# Designing a minibinder for a Clostridium winged helix-turn-helix regulator

The target is a winged helix-turn-helix transcriptional regulator from Clostridium.

Target sequence: MSNTTEILVSASMFGKLYSKMIMEVADKYSMNKVEVDILLFLNNNPKYDTAKDIVELRGIAKSYVSKSVDKLVAKNFLSIHADKEDRRVIHLKVENLAGEVIKEALEAQRKYVDTIYNGISKEEEEVLKEIVNKMLSNIKKEL

Starting minibinder: SEEDEEIVKLLQLIILARFAIAPPKSPSFGGIEFIEYQIDEFISIVQKNEDNPKQQIKELIELLKELV

The two are predicted to dock like this:
């Protein structure tokens, strides 16, 4: 297997595991994955609260964001309000009713991290961080 | 060139290692919820530029700036 192929397979495995764990939460609540992604985004990034922010920063297609927001509003997991200065800008607010789904989605994120670090000590984790930071510092000097 | 190919390999390994460091540290975004998007962008850069190491280096550096 070529080095390029190995890198691509390895990167894909991180994404597939994360996606699987989020989809398990989505399935439990009869939601699609994008609905859960939106709740996590809004919960964890409160300064970015528009559908446009989600499209631009998460890279989710506008049609999927729009459909998922509509479903979340219908479930009373989100509310919508117009911007004070530009009524065409729509802000999203996570409602208390979404609390259980968000809690389980955050736990899935935690389990993802725990799975990756299984059998890796805190000392080993710190060495990895130091090596990566040193490599990044060397690269920045050449940029 | 051979030098460009070596730089590509190094950048790929650093970015892959950065994905393994959890939670990913980002000055702009602090959450694991971006991991899928960042991984998809990485895969796209590598696949799209497999035959163009100079362009791959440029794009991998831009991705790396987002990750630090």
């Amino acid at each position: 297997m070529s080095n390029t192929t190995e890198i691509l397979v390895s990167a894909s495995m991180f994404g597939k595991l994360y996606s699987k764990m989020i989809m398990e939460v989505a399935d439990k609540y009869s939601m699609n994955k994008v609905e859960v992604d939106i709740l996590l985004f809004l919960n964890n990034n409160p300064k970015y609260d528009t559908a446009k922010d989600i499209v631009e920063l998460r890279g989710i297609a506008k049609s999927y964001v729009s459909k998922s927001v509509d479903k979340l509003v219908a479930k009373n997991f989100l509310s919508i309000h117009a911007d004070k200065e530009d009524r065409r800008v729509i802000h999203l607010k996570v409602e208390n009713l979404a609390g259980e789904v968000i809690k389980e989605a955050l736990e899935a994120q935690r389990k993802y991290v725990d799975t990756i670090y299984n059998g890796i000590s805190k000392e080993e984790e710190e060495v990895l961080k130091e090596i990566v930071n040193k490599m990044l510092s060397n690269i920045k000097k050449e940029l | 060139s051979e030098e460009d190919e070596e730089i590509v390999k190094l950048l790929q390994l650093i970015i892959l290692a950065r994905f393994a460091i959890a939670p990913p540290k980002s000055p702009s975004f602090g959450g694991i919820e971006f991991i899928e998007y960042q991984i998809d962008e990485f895969i796209s850069i590598v696949q799209k530029n497999e035959d163009n190491p100079k362009q791959q280096i440029k794009e991998l550096i831009e991705l790396l700036k987002e990750l630090v």

All structures and binding effects described here were computed, and none was measured.

## The first helix and the following loop

I14V in the binder's first helix was predicted to be on par with the starting design and was not kept. Valine preserved isoleucine's contacts with target M135 and L136 and added I139, suggesting that either branched, nonpolar side chain suits this patch.

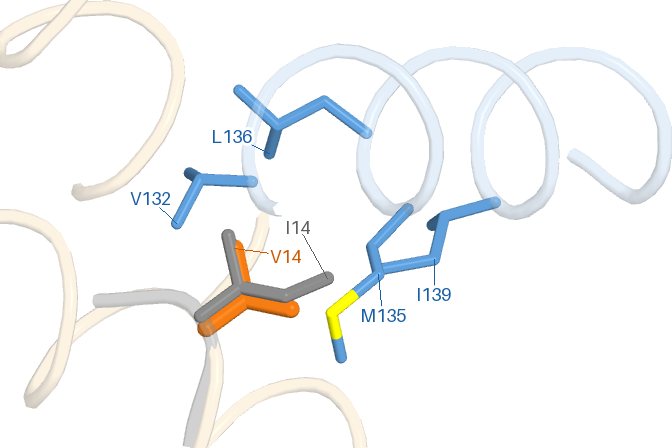
I14V beside target V132, M135, L136 and I139, with the old side chain gray, the new one orange and target residues blue. The close-ups each come from a single predicted structure, whose polar contacts are dashed; the text counts only contacts that most of the models share.

Given P27Q, the model expected improved binding, and this variant became the current lead. Neither residue at this loop position touched the target consistently. Elsewhere, binder E36 lost its hydrogen bond to target S19, and binder L64 lost contact with target I139. The contacts do not explain the gain.

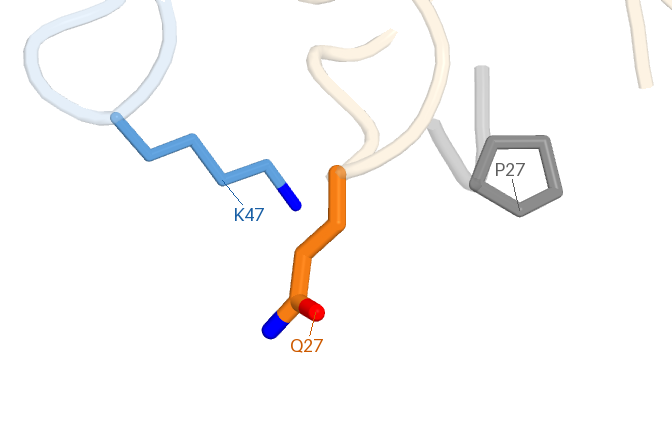
P27Q near target K47, with the old binder superimposed on the new pose.

## Where the two main helices meet the target

With I39M in its second helix, the binder was predicted to bind less avidly than the current lead. Methionine met target A11 and F14 just as isoleucine had, and binder E36 regained its bond to target S19. The stiffer, branched isoleucine may simply fit this spot better.

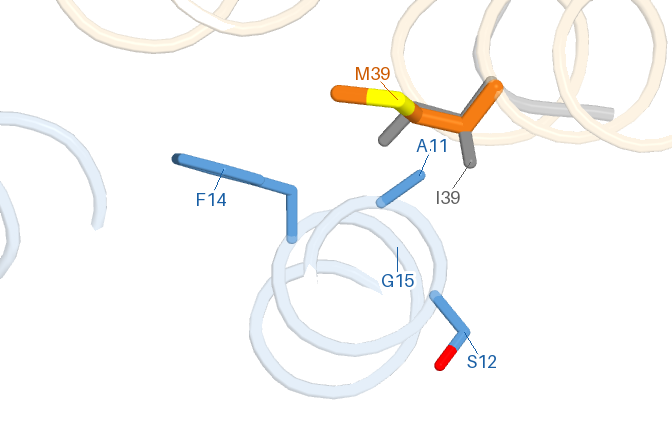
I39M with target A11, S12, F14 and G15.

For E36R, the computed verdict was a large loss. In the second helix, glutamate had rested against target Y18 and S19 and formed salt bridges with target K33 and R58, despite the like-charged D37 nearby. With arginine, the model could not place the binder reliably, plausibly because a positive charge now faced two others.

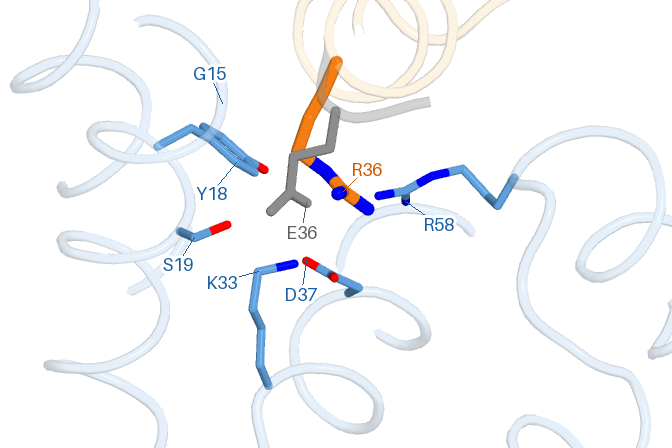
E36R among target G15, Y18, S19, K33, D37 and R58.

Q12P likely made a far poorer binder. Glutamine had leaned on target I7, whereas the proline variant yielded no trustworthy docking arrangement. Proline lacks the backbone hydrogen needed for helical hydrogen bonding, so it may have distorted the binder's first helix.

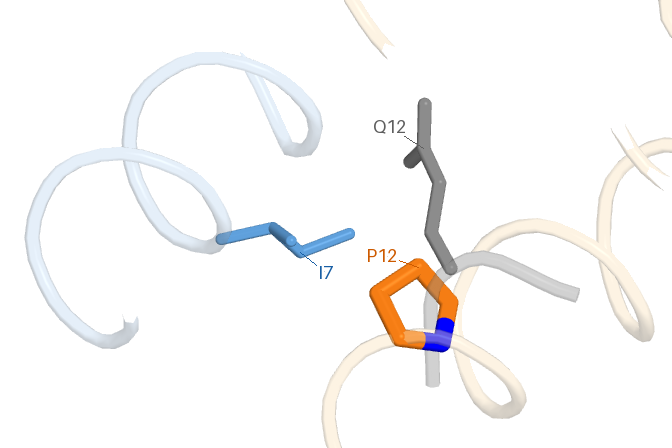
Q12P next to target I7.

Given Y37E in the second helix, the model expected diminished binding. Tyrosine had covered target R58 and G59. Glutamate formed a salt bridge with R58 but no longer reached G59, and binder F34 lost contact with target N45. The charge pair apparently could not replace the ring's broad surface.

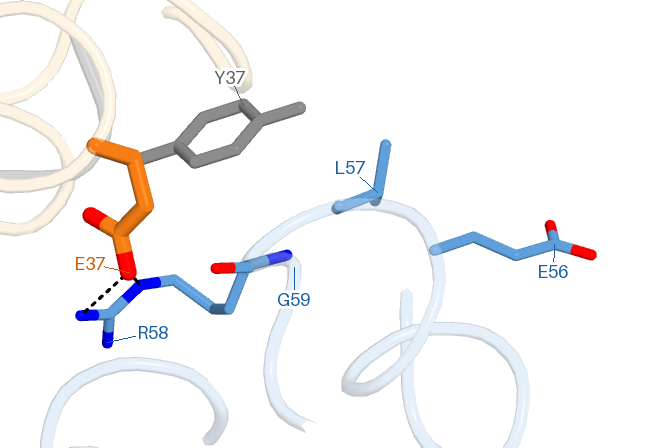
Y37E alongside target E56, L57, R58 and G59.

## The start of the second helix and other contact sites

With I32L and V68E together, the binder was predicted to bind more avidly, and both changes entered the current lead. At the start of the second helix, leucine kept isoleucine's contacts with target Y18, Q109 and Y112. At the binder's tail, glutamate gave up valine's contact with target L136. Binder L16, R18 and F19 gained contacts with target I7, V132 and A11, respectively. The first helix may have settled more snugly, but neither change can be credited alone.

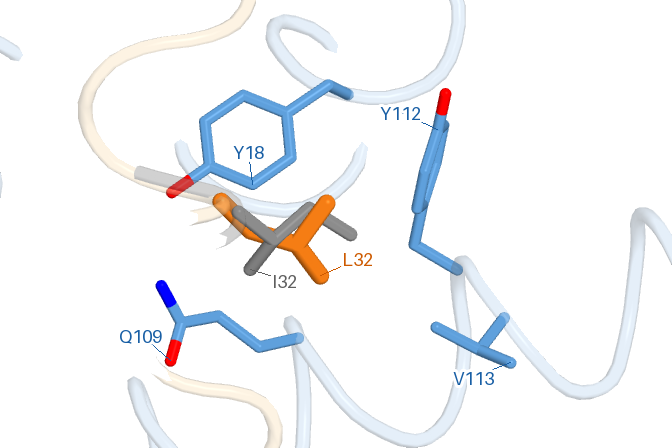
I32L against target Y18, Q109, Y112 and V113.

The computed verdict on L32F was a loss. Phenylalanine stayed against target Y18 and Y112, exchanged Q109 for V113 and added a backbone hydrogen bond to Y18. However, binder L13 and L16 parted from target I7, and binder F19 from target A11. The larger ring may have nudged the first helix out of place.

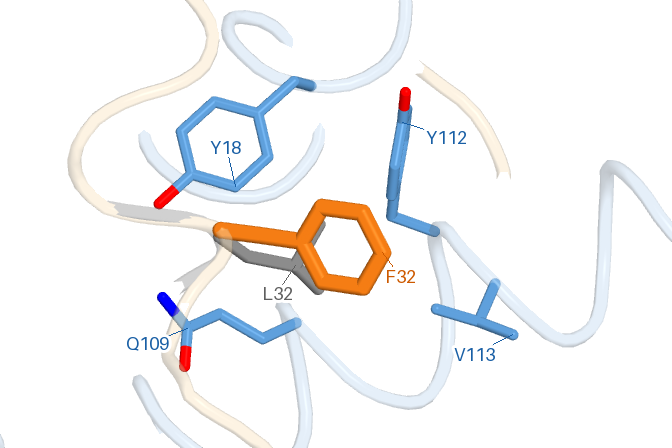
L32F against target Y18, Q109, Y112 and V113.

F19V with E33L likely made a far poorer binder. In the first helix, valine lost phenylalanine's hold on target A11 and F14. In the second, glutamate had hydrogen-bonded to target N44, N45 and Q109, and through a backbone bond to R58. Leucine lost those bonds and lay against target D37, F41 and R58. The whole binder shifted, and its A20 lost a backbone hydrogen bond to target Y117. Either change could have contributed.

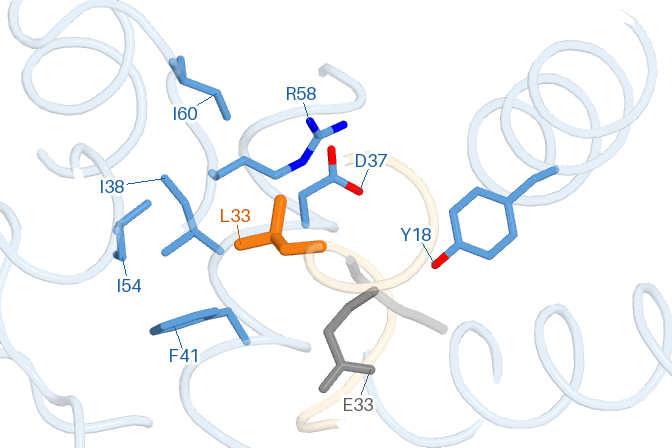
E33L with target Y18, D37, I38, F41, I54, R58 and I60.

## Along the first helix

Given A17Q and A20V, the model expected diminished binding. Binder A17 had only grazed target L128 and V132, and glutamine made fuller contact with L128. Valine at position 20 still touched target F14 but lost the backbone hydrogen bond to target Y117. This end of the helix may need small side chains to sit close, though the two effects cannot be separated.

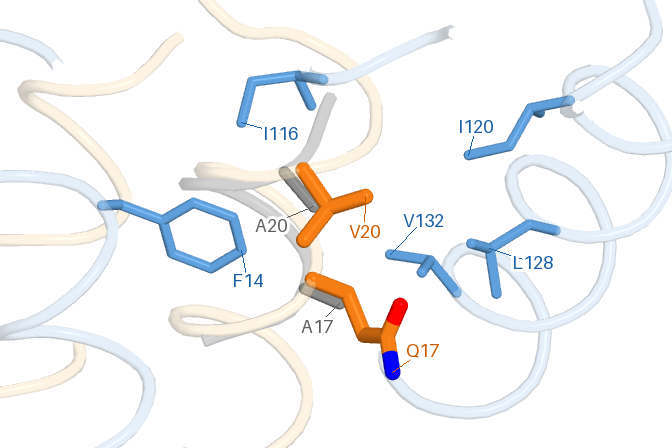
A20V and A17Q near target F14, I116, I120, L128 and V132.

With E3K, the binder was predicted to bind more avidly, and this variant became the current lead. Glutamate, near the start of the first helix, had made no lasting contact. Lysine reached target E142 and formed a salt bridge, while binder Q12 gained a hydrogen bond to target T4. Matching the target's negative charge with a positive one probably helped.

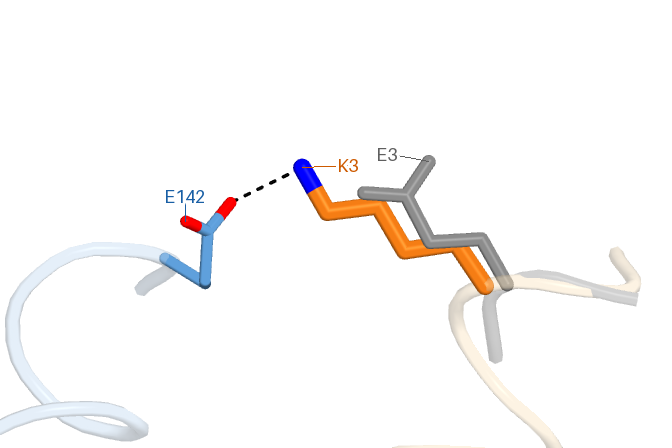
E3K beside target E142.

## Side chains facing the target's opening helix and the R58 region

For F42Y in the second helix, the computed verdict was a loss. Tyrosine touched target I7, L8 and A11 just as phenylalanine had, so the contacts alone offer no explanation. Its added hydroxyl may be costly to bury against these nonpolar residues.

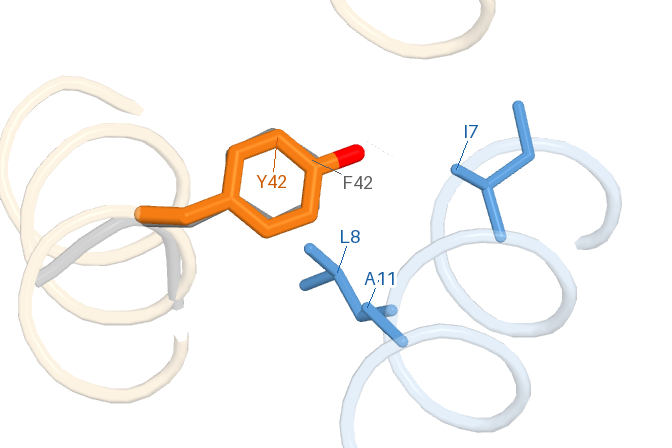
F42Y facing target I7, L8 and A11.

L13E with Y37G likely made a poorer binder. Position 13 in the first helix only brushed target I7, before and after. Glycine at 37 gave up tyrosine's contacts with target R58 and G59, and hydrogen bonds from binder Q12 to target T4 and binder A22 to target Y117 disappeared. As with Y37E, losing the ring may have hurt, but L13E could share responsibility.

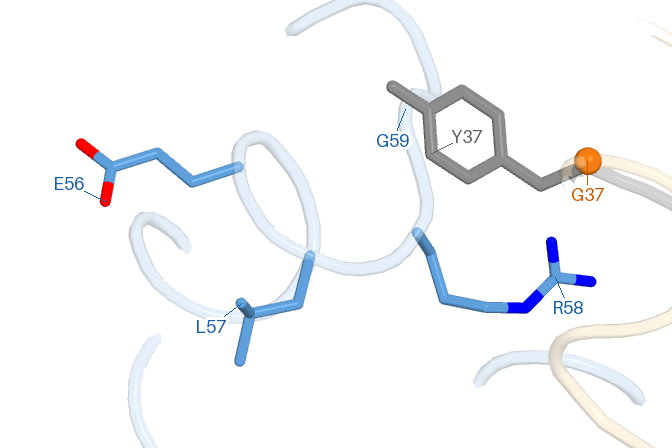
Y37G alongside target E56, L57, R58 and G59.

Given L16Y in the first helix, the model expected greatly diminished binding. Tyrosine met the same target residues as leucine (I7, S10, A11 and F14), but binder A22 lost its backbone hydrogen bond to target Y117. The bulkier, more polar side chain probably fitted poorly in this central site.

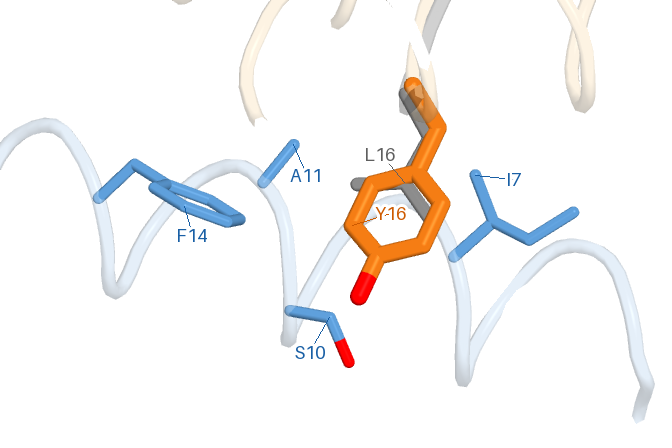
L16Y among target I7, S10, A11 and F14.

With F19L, the binder was predicted to bind less avidly. Like valine earlier, leucine failed to maintain phenylalanine's contacts with target A11 and F14. Being nonpolar seems insufficient here without the reach of the ring.

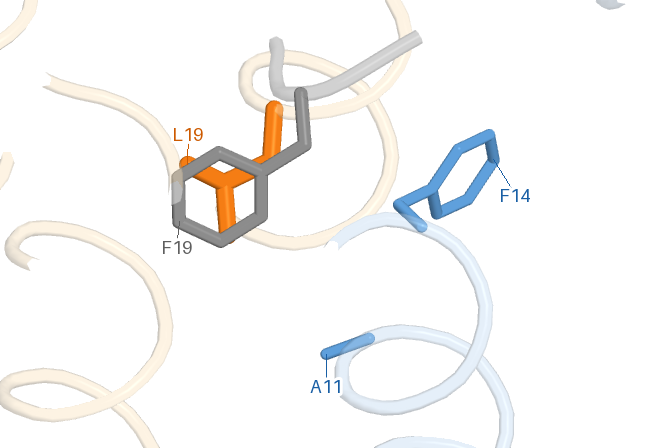
F19L near target A11 and F14.

## The connecting loop and the second helix

The computed verdict on K25E was neutral, and the current lead kept its lysine. Neither side chain at this binder loop position engaged the target consistently, which may be why reversing the charge mattered so little.

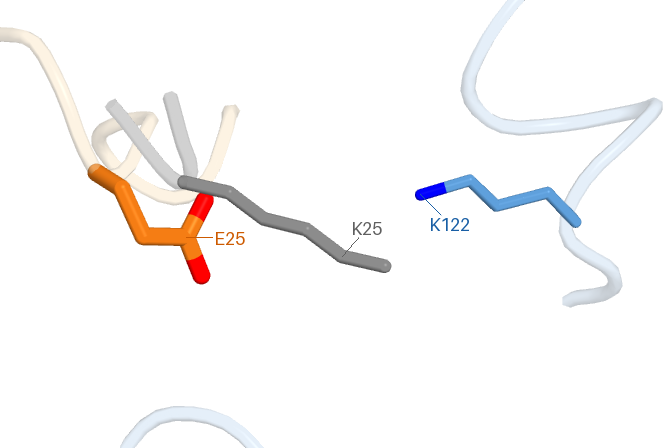
K25E near target K122.

F42M likely made a far poorer binder. Phenylalanine had covered target I7, L8 and A11, while methionine only skimmed A11. Despite some new contacts elsewhere, binder L11, Q12 and L16 lost their interactions with target I139, T4 and I7, respectively. Together with F42Y, this suggests that the site wants both a ring and a wholly nonpolar side chain.

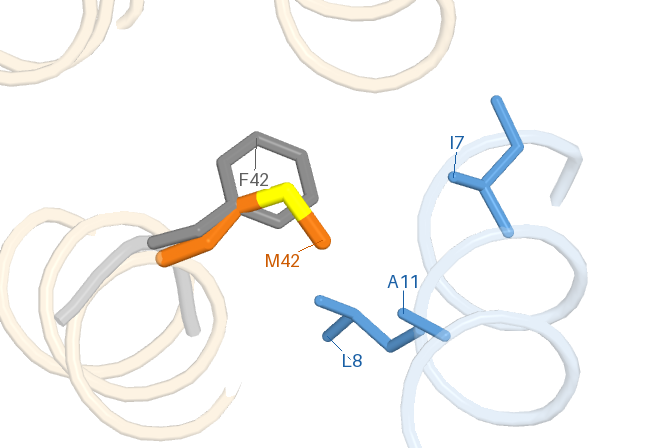
F42M facing target I7, L8 and A11.

## What this target wants from a binder

The best design carried E3K, P27Q, I32L and V68E. It was predicted to bind far better than the starting design, with a confidently modelled interface.

Final sequence: SEKDEEIVKLLQLIILARFAIAPPKSQSFGGLEFIEYQIDEFISIVQKNEDNPKQQIKELIELLKELE

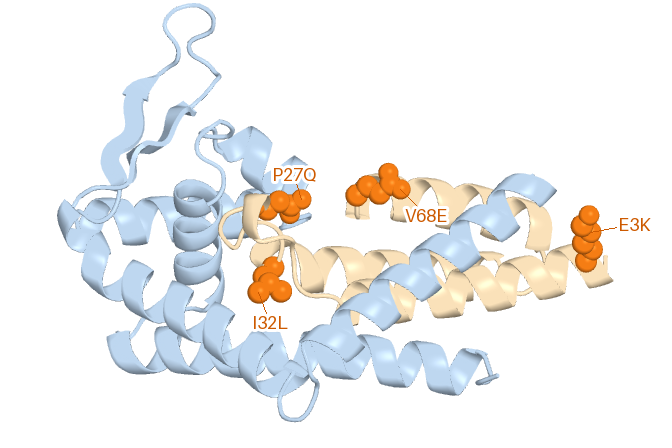
The final complex, with the target pale blue, the binder pale orange and side chains that differ from the start as orange spheres.

The predictions favor closely fitted nonpolar side chains against the target's I7 to F14 stretch: leucine at binder position 16, isoleucine at 39, and phenylalanine at 19 and 42. Binder position 14, facing target M135 and L136, accepts isoleucine or valine. Position 32, beside target Y18 and Y112, suits leucine better than phenylalanine.

Around this core, the predictions favor complementary charges, with binder E36 facing target K33 and R58, and binder K3 facing target E142. They also prefer tyrosine at binder position 37, over target R58 and G59. The hydrogen bonds of binder E33 and the small alanines at 17 and 20 look worth keeping, although that evidence comes only from paired changes.

The modelled results argue against proline within the first helix, a positive charge at 36, tyrosine at 16 or 42, and replacing the rings at 19, 37 or 42 with nonaromatic side chains.